Substitutions in a minibinder against Thiohalophilus glutaredoxin

The target was glutaredoxin from Thiohalophilus.

Target sequence: MSIELVYEKTCPNIAGAREQLLRAFGEAGLTPRWREWEITDPAAPGHVHGYGSPTILVDGQDVSGAGVSGDDLCCRLYSQGETGRQQGVPAQADIVNALRSRASTSSTFPAA

Starting binder: GSENEENNYEFQARAVVDFFRYMARKMLRSYSKTLSEEQKKKARRKLRKFFKKLDKFEEEADEMEDDEEKFEEFIDKTEEEFQEFYREIRS

Co-folded model of the target and the binder:
């Protein structure tokens, strides 16, 4: 299972995205592990292009599930779901759901 | 601004240590409800021992290199120590 945070280096929401990942790992009972790709980094793989900043991918799939426009710009906005409010990071529940669907084989902690 | 102000692996390694502190506290709080006073005292001693190990890992995390292999080794080592703590508490 691969987890990736895709971002643009001037994005104000990078720290928030990292915190949301940590909350999701804690809820899912998984050890935090992810890679980060800045979109101008020449080492960044081709599959991370076209996402807005920040985007979280699990096994290459956008956890937010919405169609991603190929021309996404920095400062991607996400719905908080229940309230309809927008935020600059993926919803914790969407990350948790993606992590749980891919972690069915093992490696969860019992106290989550 | 500065291009190398913060190593991404340093931040993540520190976050993993904090994660296991939180998990250990949460697990012990939940489990201790079924323990005798003797068992609680023993469990608290094991928690303190585990936290001392985590303090050393935090020092290592603060010096984490920008090296994925070393970062993965650190995560595996830290997770192994937590699993050992978990087994000791439940034995």
């Amino acid at each position: 299972m691969s987890i990736e945070l895709v971002y643009e280096k001037t994005c104000p929401n990078i720290a928030g995205a990292r915190e949301q990942l940590l909350r999701a790992f804690g809820e899912a009972g998984l050890t935090p592990r992810w890679r980060e790709w800045e979109i101008t980094d020449p080492a960044a793989p081709g599959h991370v292009h076209g996402y807005g900043s920040p985007t979280i991918l699990v096994d290459g799939q956008d956890v937010s599930g919405a169609g991603v426009s190929g021309d996404d710009l920095c400062c991607r906005l996400y719905s908080q779901g229940e309230t309809g409010r927008q935020q600059g990071v993926p919803a914790q529940a969407d990350i948790v759901n993606a992590l749980r669907s891919r972690a069915s084989t093992s490696s969860t902690f019992p106290a989550a | 601004g500065s291009e190398n102000e913060e190593n991404n692996y340093e931040f993540q390694a520190r976050a993993v240590v904090d994660f296991f502190r939180y998990m250990a506290r949460k697990m012990l709080r939940s489990y201790s409800k079924t323990l005798s006073e003797e068992q609680k005292k023993k469990a608290r001693r094991k928690l303190r021992k585990f936290f001392k190990k985590l303090d050393k890992f935090e020092e290592e995390a603060d010096e984490m290199e920008d090296d994925e292999e070393k970062f993965e080794e650190f995560i595996d080592k830290t997770e192994e120590e937590f699993q050992e703590f978990y087994r000791e508490i439940r034995s």

All structures and binding outcomes here were computed, and none was measured.

Mutant 1. Predicted affinity for the target after Met27 to Ala was essentially unchanged. Neither side chain, in the binder's first helix, made steady contact with the target, so trimming it apparently cost nothing. The starting design remained the running best.

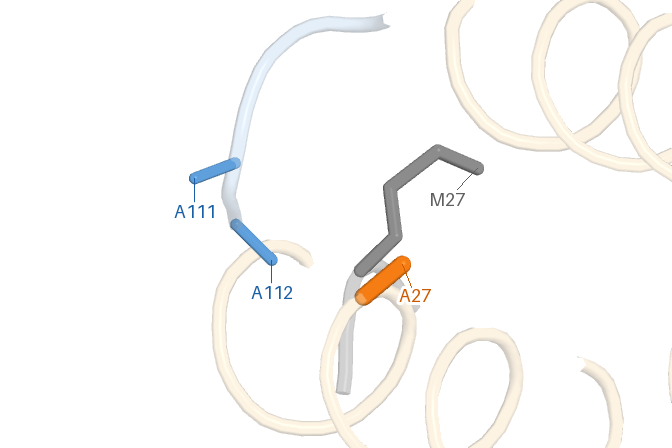
Met27 to Ala near target Ala111 and Ala112, with the old side chain gray, the new one orange and target residues blue. Dashes in these pictures mark polar contacts in a single prediction; a bond that most other predictions lack is treated as absent in the text.

Mutant 2. The modeled complex suggested that Phe11 to Asn hardly altered binding. In the first helix, Phe11 had packed against target Arg18 and Trp34, while Asn made no lasting contact. Binder Gln12 lost its hydrogen bond to the target's Trp34 backbone but settled against target Glu36, and binder Phe19 gained contact with target Phe25. These gains may have offset the losses. Phe11 was retained.

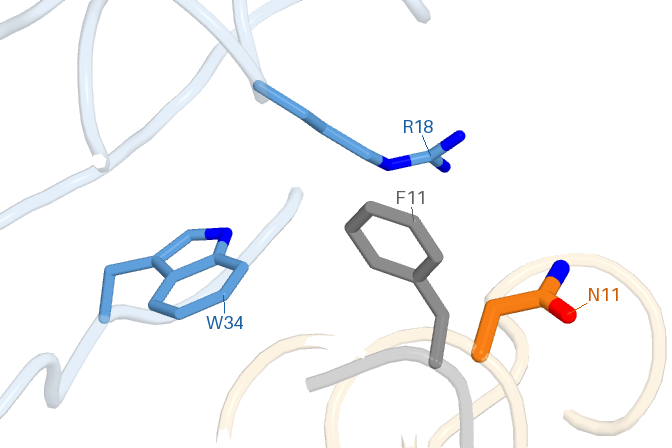
Phe11 to Asn, with target Arg18 and Trp34.

Mutant 3. On this prediction, Gln12 to Glu together with Phe82 to Gln made binding much weaker. Gln12, in the first helix, had rested on target Trp34 and hydrogen-bonded to its backbone; Phe82, in the third, had packed against target Phe109. The mutant could not be placed reliably on the target. An added negative charge near target Glu36 or the lost aromatic packing might have been responsible, but the effects could not be separated. Both substitutions were discarded.

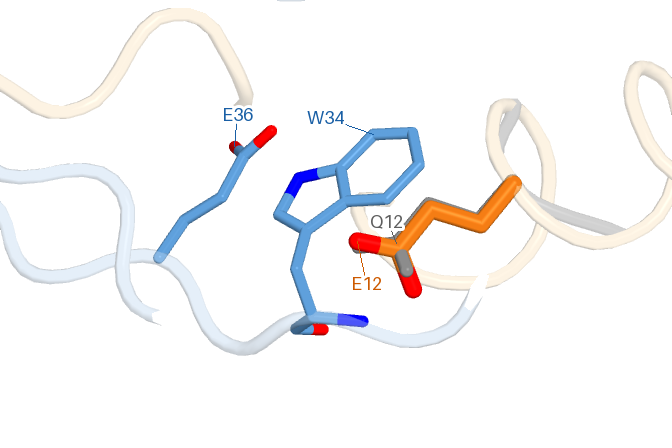
Gln12 to Glu, overlaid on the earlier design's pose, with target Trp34 and Glu36.

Mutant 4. With Glu72 to Asp in place, the binder far outperformed the running best in predicted binding. Glu72, in the third helix, had formed a salt bridge with target Arg33. Asp bridged both Arg33 and Arg35, although binder Glu79 gave up its own bridge to Arg33. The shorter side chain probably held its carboxylate where both arginines could reach it. This mutant became the running best.

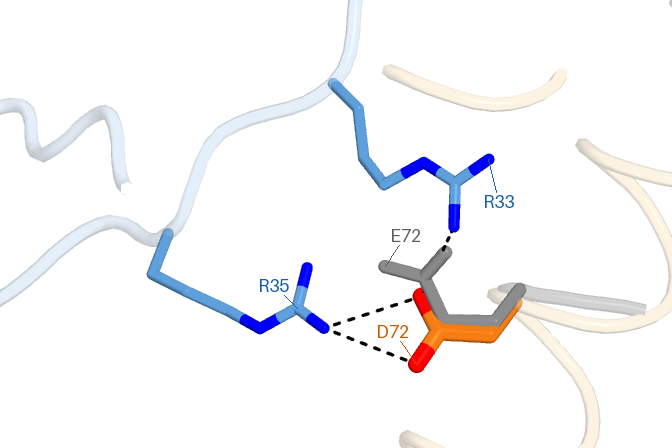
Glu72 to Asp, with target Arg33 and Arg35.

Mutant 5. Asp76 to Gly was computed to reduce affinity sharply. Asp76, a helical turn beyond Asp72, had formed a salt bridge with target Arg33, and the mutant had no dependable bound arrangement. Losing a well-placed carboxylate was the likely cause, though glycine can also destabilize a helix. Asp76 stayed.

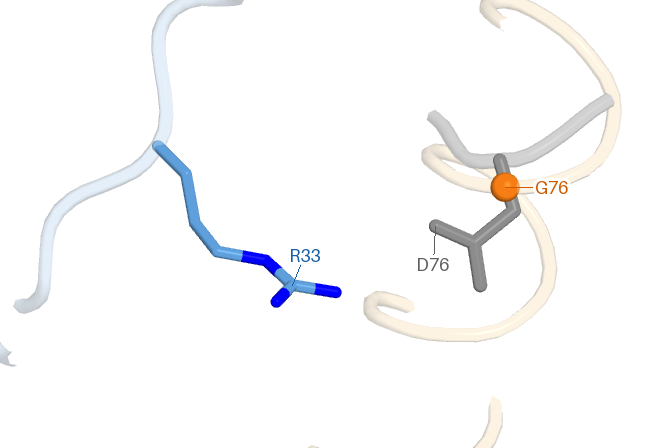
Asp76 to Gly, with target Arg33.

Mutant 6. Phe19 to His combined with Asp76 to Thr left a much weaker predicted binder. Phe19, in the first helix, had lain against target Gly26, Leu30, Thr31 and Pro32, a largely nonpolar patch that might suit histidine less well. Threonine lacked the charge with which Asp76 had paired with target Arg33. No trustworthy complex emerged, and since replacing Asp76 had already proved costly, His19 could not be judged separately. Neither was kept.

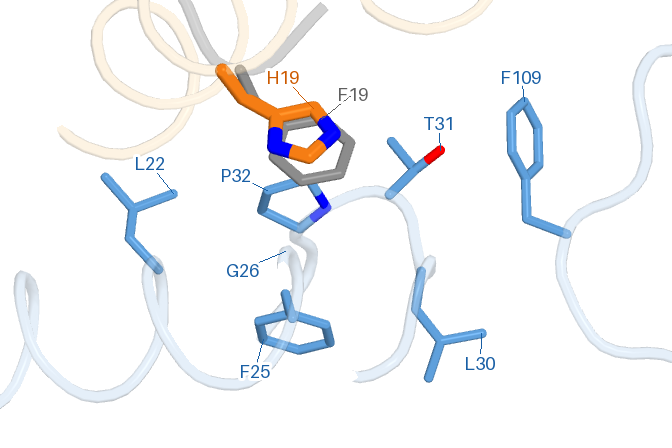
Phe19 to His, with target residues including Gly26, Leu30, Thr31 and Pro32.

Mutant 7. After Glu3 to Asn, predicted affinity stayed about the same. This position in the binder's N-terminal loop had no steady contact with the target before or after, so its charge seemed to matter little. The running best stood.

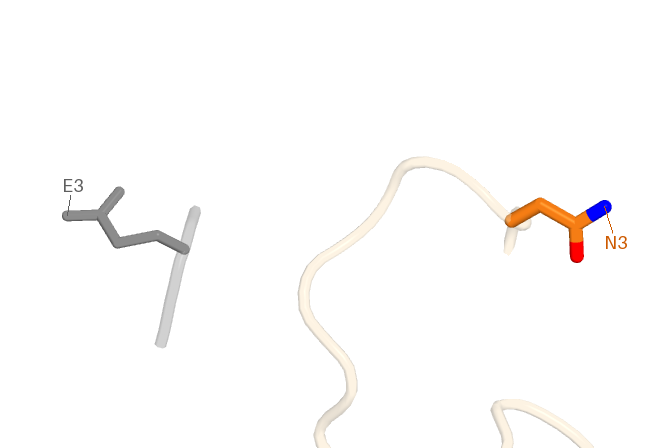
Glu3 to Asn, with the old binder overlaid on the new pose and no target residue near enough to draw.

Mutant 8. The modeled complex suggested that Phe20 to Met with Lys52 to Arg greatly loosened binding. Phe20, in the first helix, had packed against target Thr31 and Phe109, whereas Lys52, in the second, had no regular target partner. The mutant's position on the target was uncertain. The lost ring was the more plausible cause, but this pair alone could not establish that. Both were dropped.

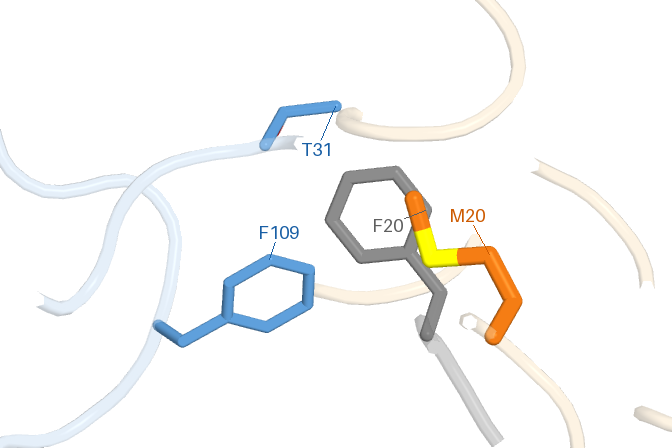
Phe20 to Met, with target Thr31 and Phe109.

Mutant 9. On this prediction, Glu5 to Asn made binding no different to speak of. Glu5, in the N-terminal loop, had made no persistent contact, and Asn only grazed target Glu36, apparently too lightly to matter. It was not carried forward.

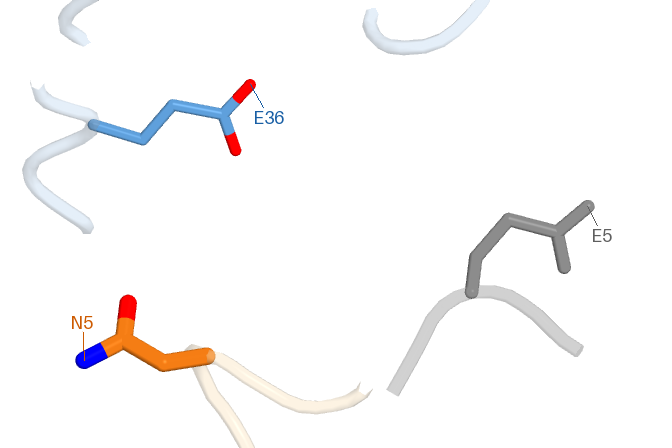
Glu5 to Asn beside target Glu36, with the old binder overlaid on the new pose.

Mutant 10. With Glu68 to Asp in place, the binder outperformed the running best in modeled affinity. Both residues, in the third helix, packed against target Arg35 and formed a salt bridge with it. The new feature was a hydrogen bond from binder Tyr9 to that arginine. The shorter acid may have left Arg35 better placed to meet the tyrosine. This mutant, carrying Asp68 and Asp72, became the running best.

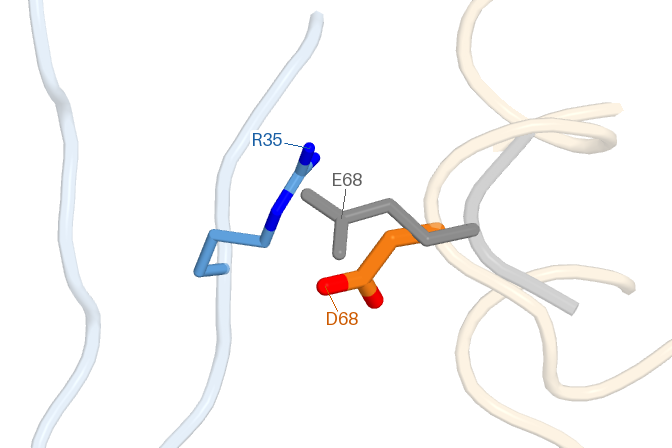
Glu68 to Asp, with target Arg35.

Mutant 11. Met23 to Gln was predicted to be roughly affinity-neutral. Met23, in the first helix, had only brushed target Phe109, and Gln brushed target Pro110 instead. Binder Lys26 gained a hydrogen bond to the backbone of target Ala111, without evident net benefit. Such a marginal position seemed to accept a polar side chain, but Met23 was kept.

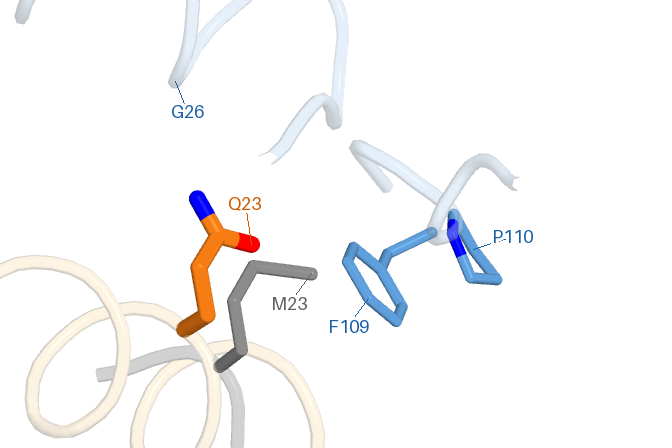
Met23 to Gln, with target Gly26, Phe109 and Pro110.

Mutant 12. Asp76 to Glu left the binder much weaker in the prediction. Despite keeping the charge, Glu lost the salt bridge to target Arg33 and found no other stable partner. The hydrogen bond from binder Tyr9 to target Arg35 also disappeared. Taken with the Gly and Thr mutants, this suggested that the position needed a carboxylate at aspartate's particular reach. Glu was rejected.

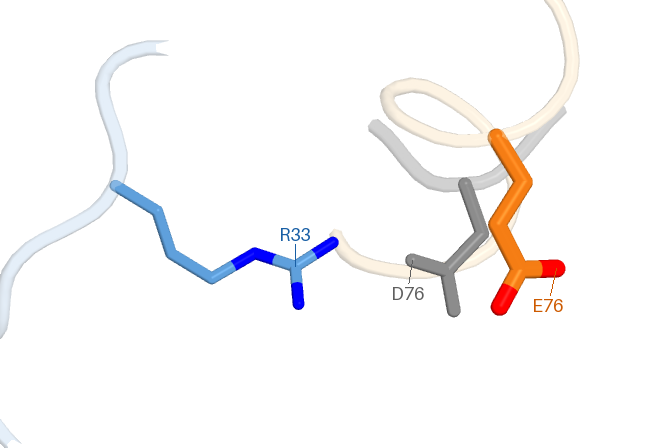
Asp76 to Glu, with target Arg33.

Mutant 13. Predicted affinity after Phe20 to Met, this time alone, was greatly reduced. Met still packed against target Phe109 but no longer against target Thr31, and binder Asp72 lost its salt bridge to target Arg33. A flexible chain apparently could not replace the broad, rigid ring. This substitution could therefore have sufficed to explain mutant 8. Phe20 stayed.

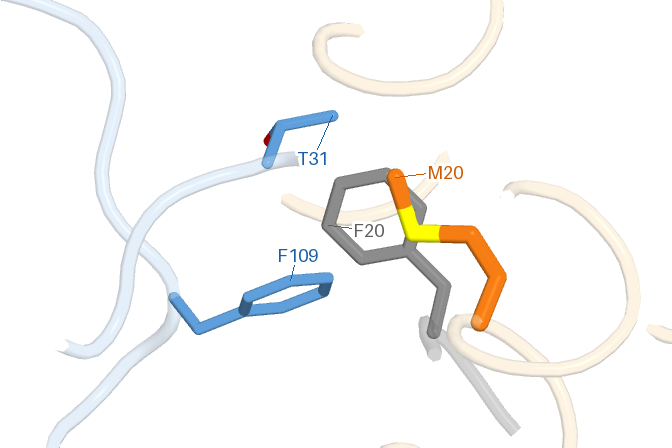
Phe20 to Met, with target Thr31 and Phe109.

Mutant 14. The modeled complex suggested that Glu5 to Val left binding much as it was. Neither residue engaged the target consistently. Acidic, neutral polar and nonpolar side chains had now fared alike at this loop position, as expected of one outside the interface. The running best was unchanged.

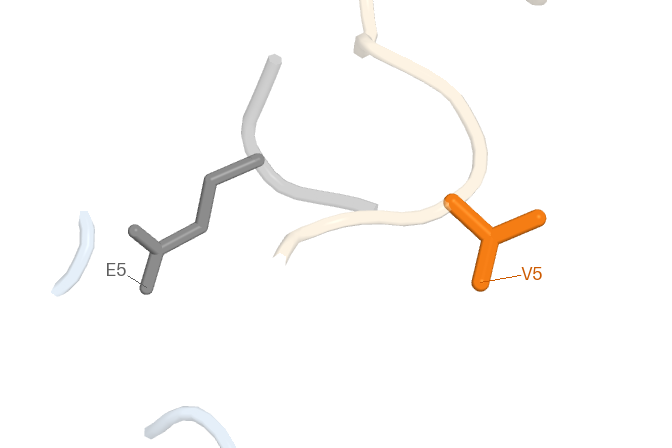
Glu5 to Val, with the old binder overlaid on the new pose and no target residue within drawing range.

Mutant 15. On this prediction, Asn7 to Pro together with Asn8 to Ser made binding stronger. Asn7, in the loop entering the first helix, had no steady contact, while Pro lightly touched target Arg18. At the start of that helix, Asn8 had packed against target Glu36, and Ser added a hydrogen bond to this packing. The backbone of binder Glu6 gained a hydrogen bond to target Arg18, and binder Tyr22 packed against target Ala112, though binder Asp68 lost its salt bridge to target Arg35. Proline may have stiffened the loop while serine's hydroxyl suited the nearby carboxylate, but neither was tested alone. Both entered the running best.

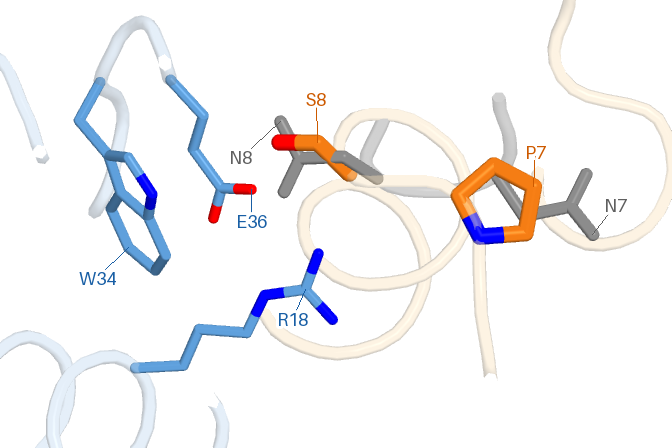
Asn7 to Pro and Asn8 to Ser, with target Arg18, Trp34 and Glu36.

Mutant 16. With Met27 to Leu in place, the binder roughly matched the running best in predicted binding. Like Met and Ala, Leu made no sustained target contact from this first-helix position. Binder Tyr9 gained packing against target Arg35, to no clear effect. Leu was not adopted.

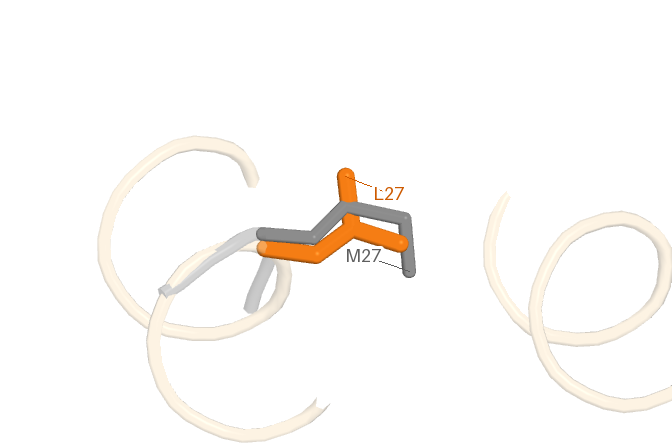
Met27 to Leu, with no target residue close enough to draw.

The best design overall was mutant 15, which carried Asn7 to Pro, Asn8 to Ser, Glu68 to Asp and Glu72 to Asp. It was predicted to bind far better than the starting design, through a confidently modeled interface.

Final binder: GSENEEPSYEFQARAVVDFFRYMARKMLRSYSKTLSEEQKKKARRKLRKFFKKLDKFEEEADEMEDDDEKFDEFIDKTEEEFQEFYREIRS

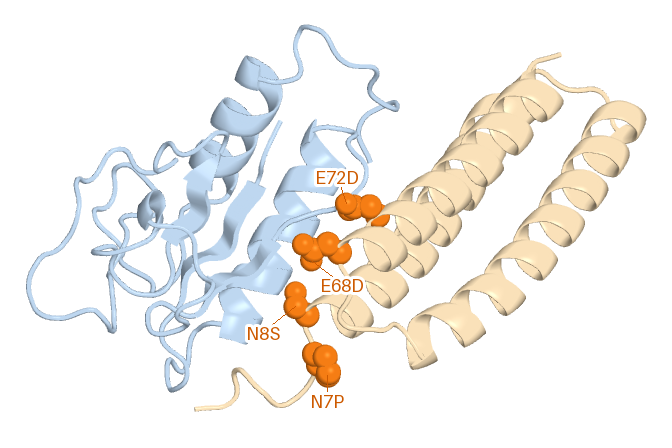
The final complex, with the target pale blue, the binder pale orange and side chains that differ from the start as orange spheres.

The predictions favored short acidic side chains on the binder's third helix, facing target Arg33 and Arg35. Binder Asp72 bridged both arginines, Asp76 paired with Arg33, and Asp68 lay against Arg35, which also hydrogen-bonded to binder Tyr9. Aspartate beat glutamate at each of these acidic positions, so reach appeared to matter as well as charge.

On the first helix, the predictions favored aromatic Phe20 against target Thr31 and Phe109. Binder Phe19 covered target Leu30 to Pro32, Phe82 met target Phe109, and Gln12 met target Trp34, though these were substituted only in pairs and their individual worth remained uncertain. Binder Pro7 and Ser8 were favored together, beside target Arg18 and Glu36. The changes to avoid were lengthening or removing the acid at binder position 76, replacing Phe20 with Met, and pairing Glu12 with Gln82. The substitutions tried at binder positions 3, 5, 11, 23 and 27 made little predicted difference.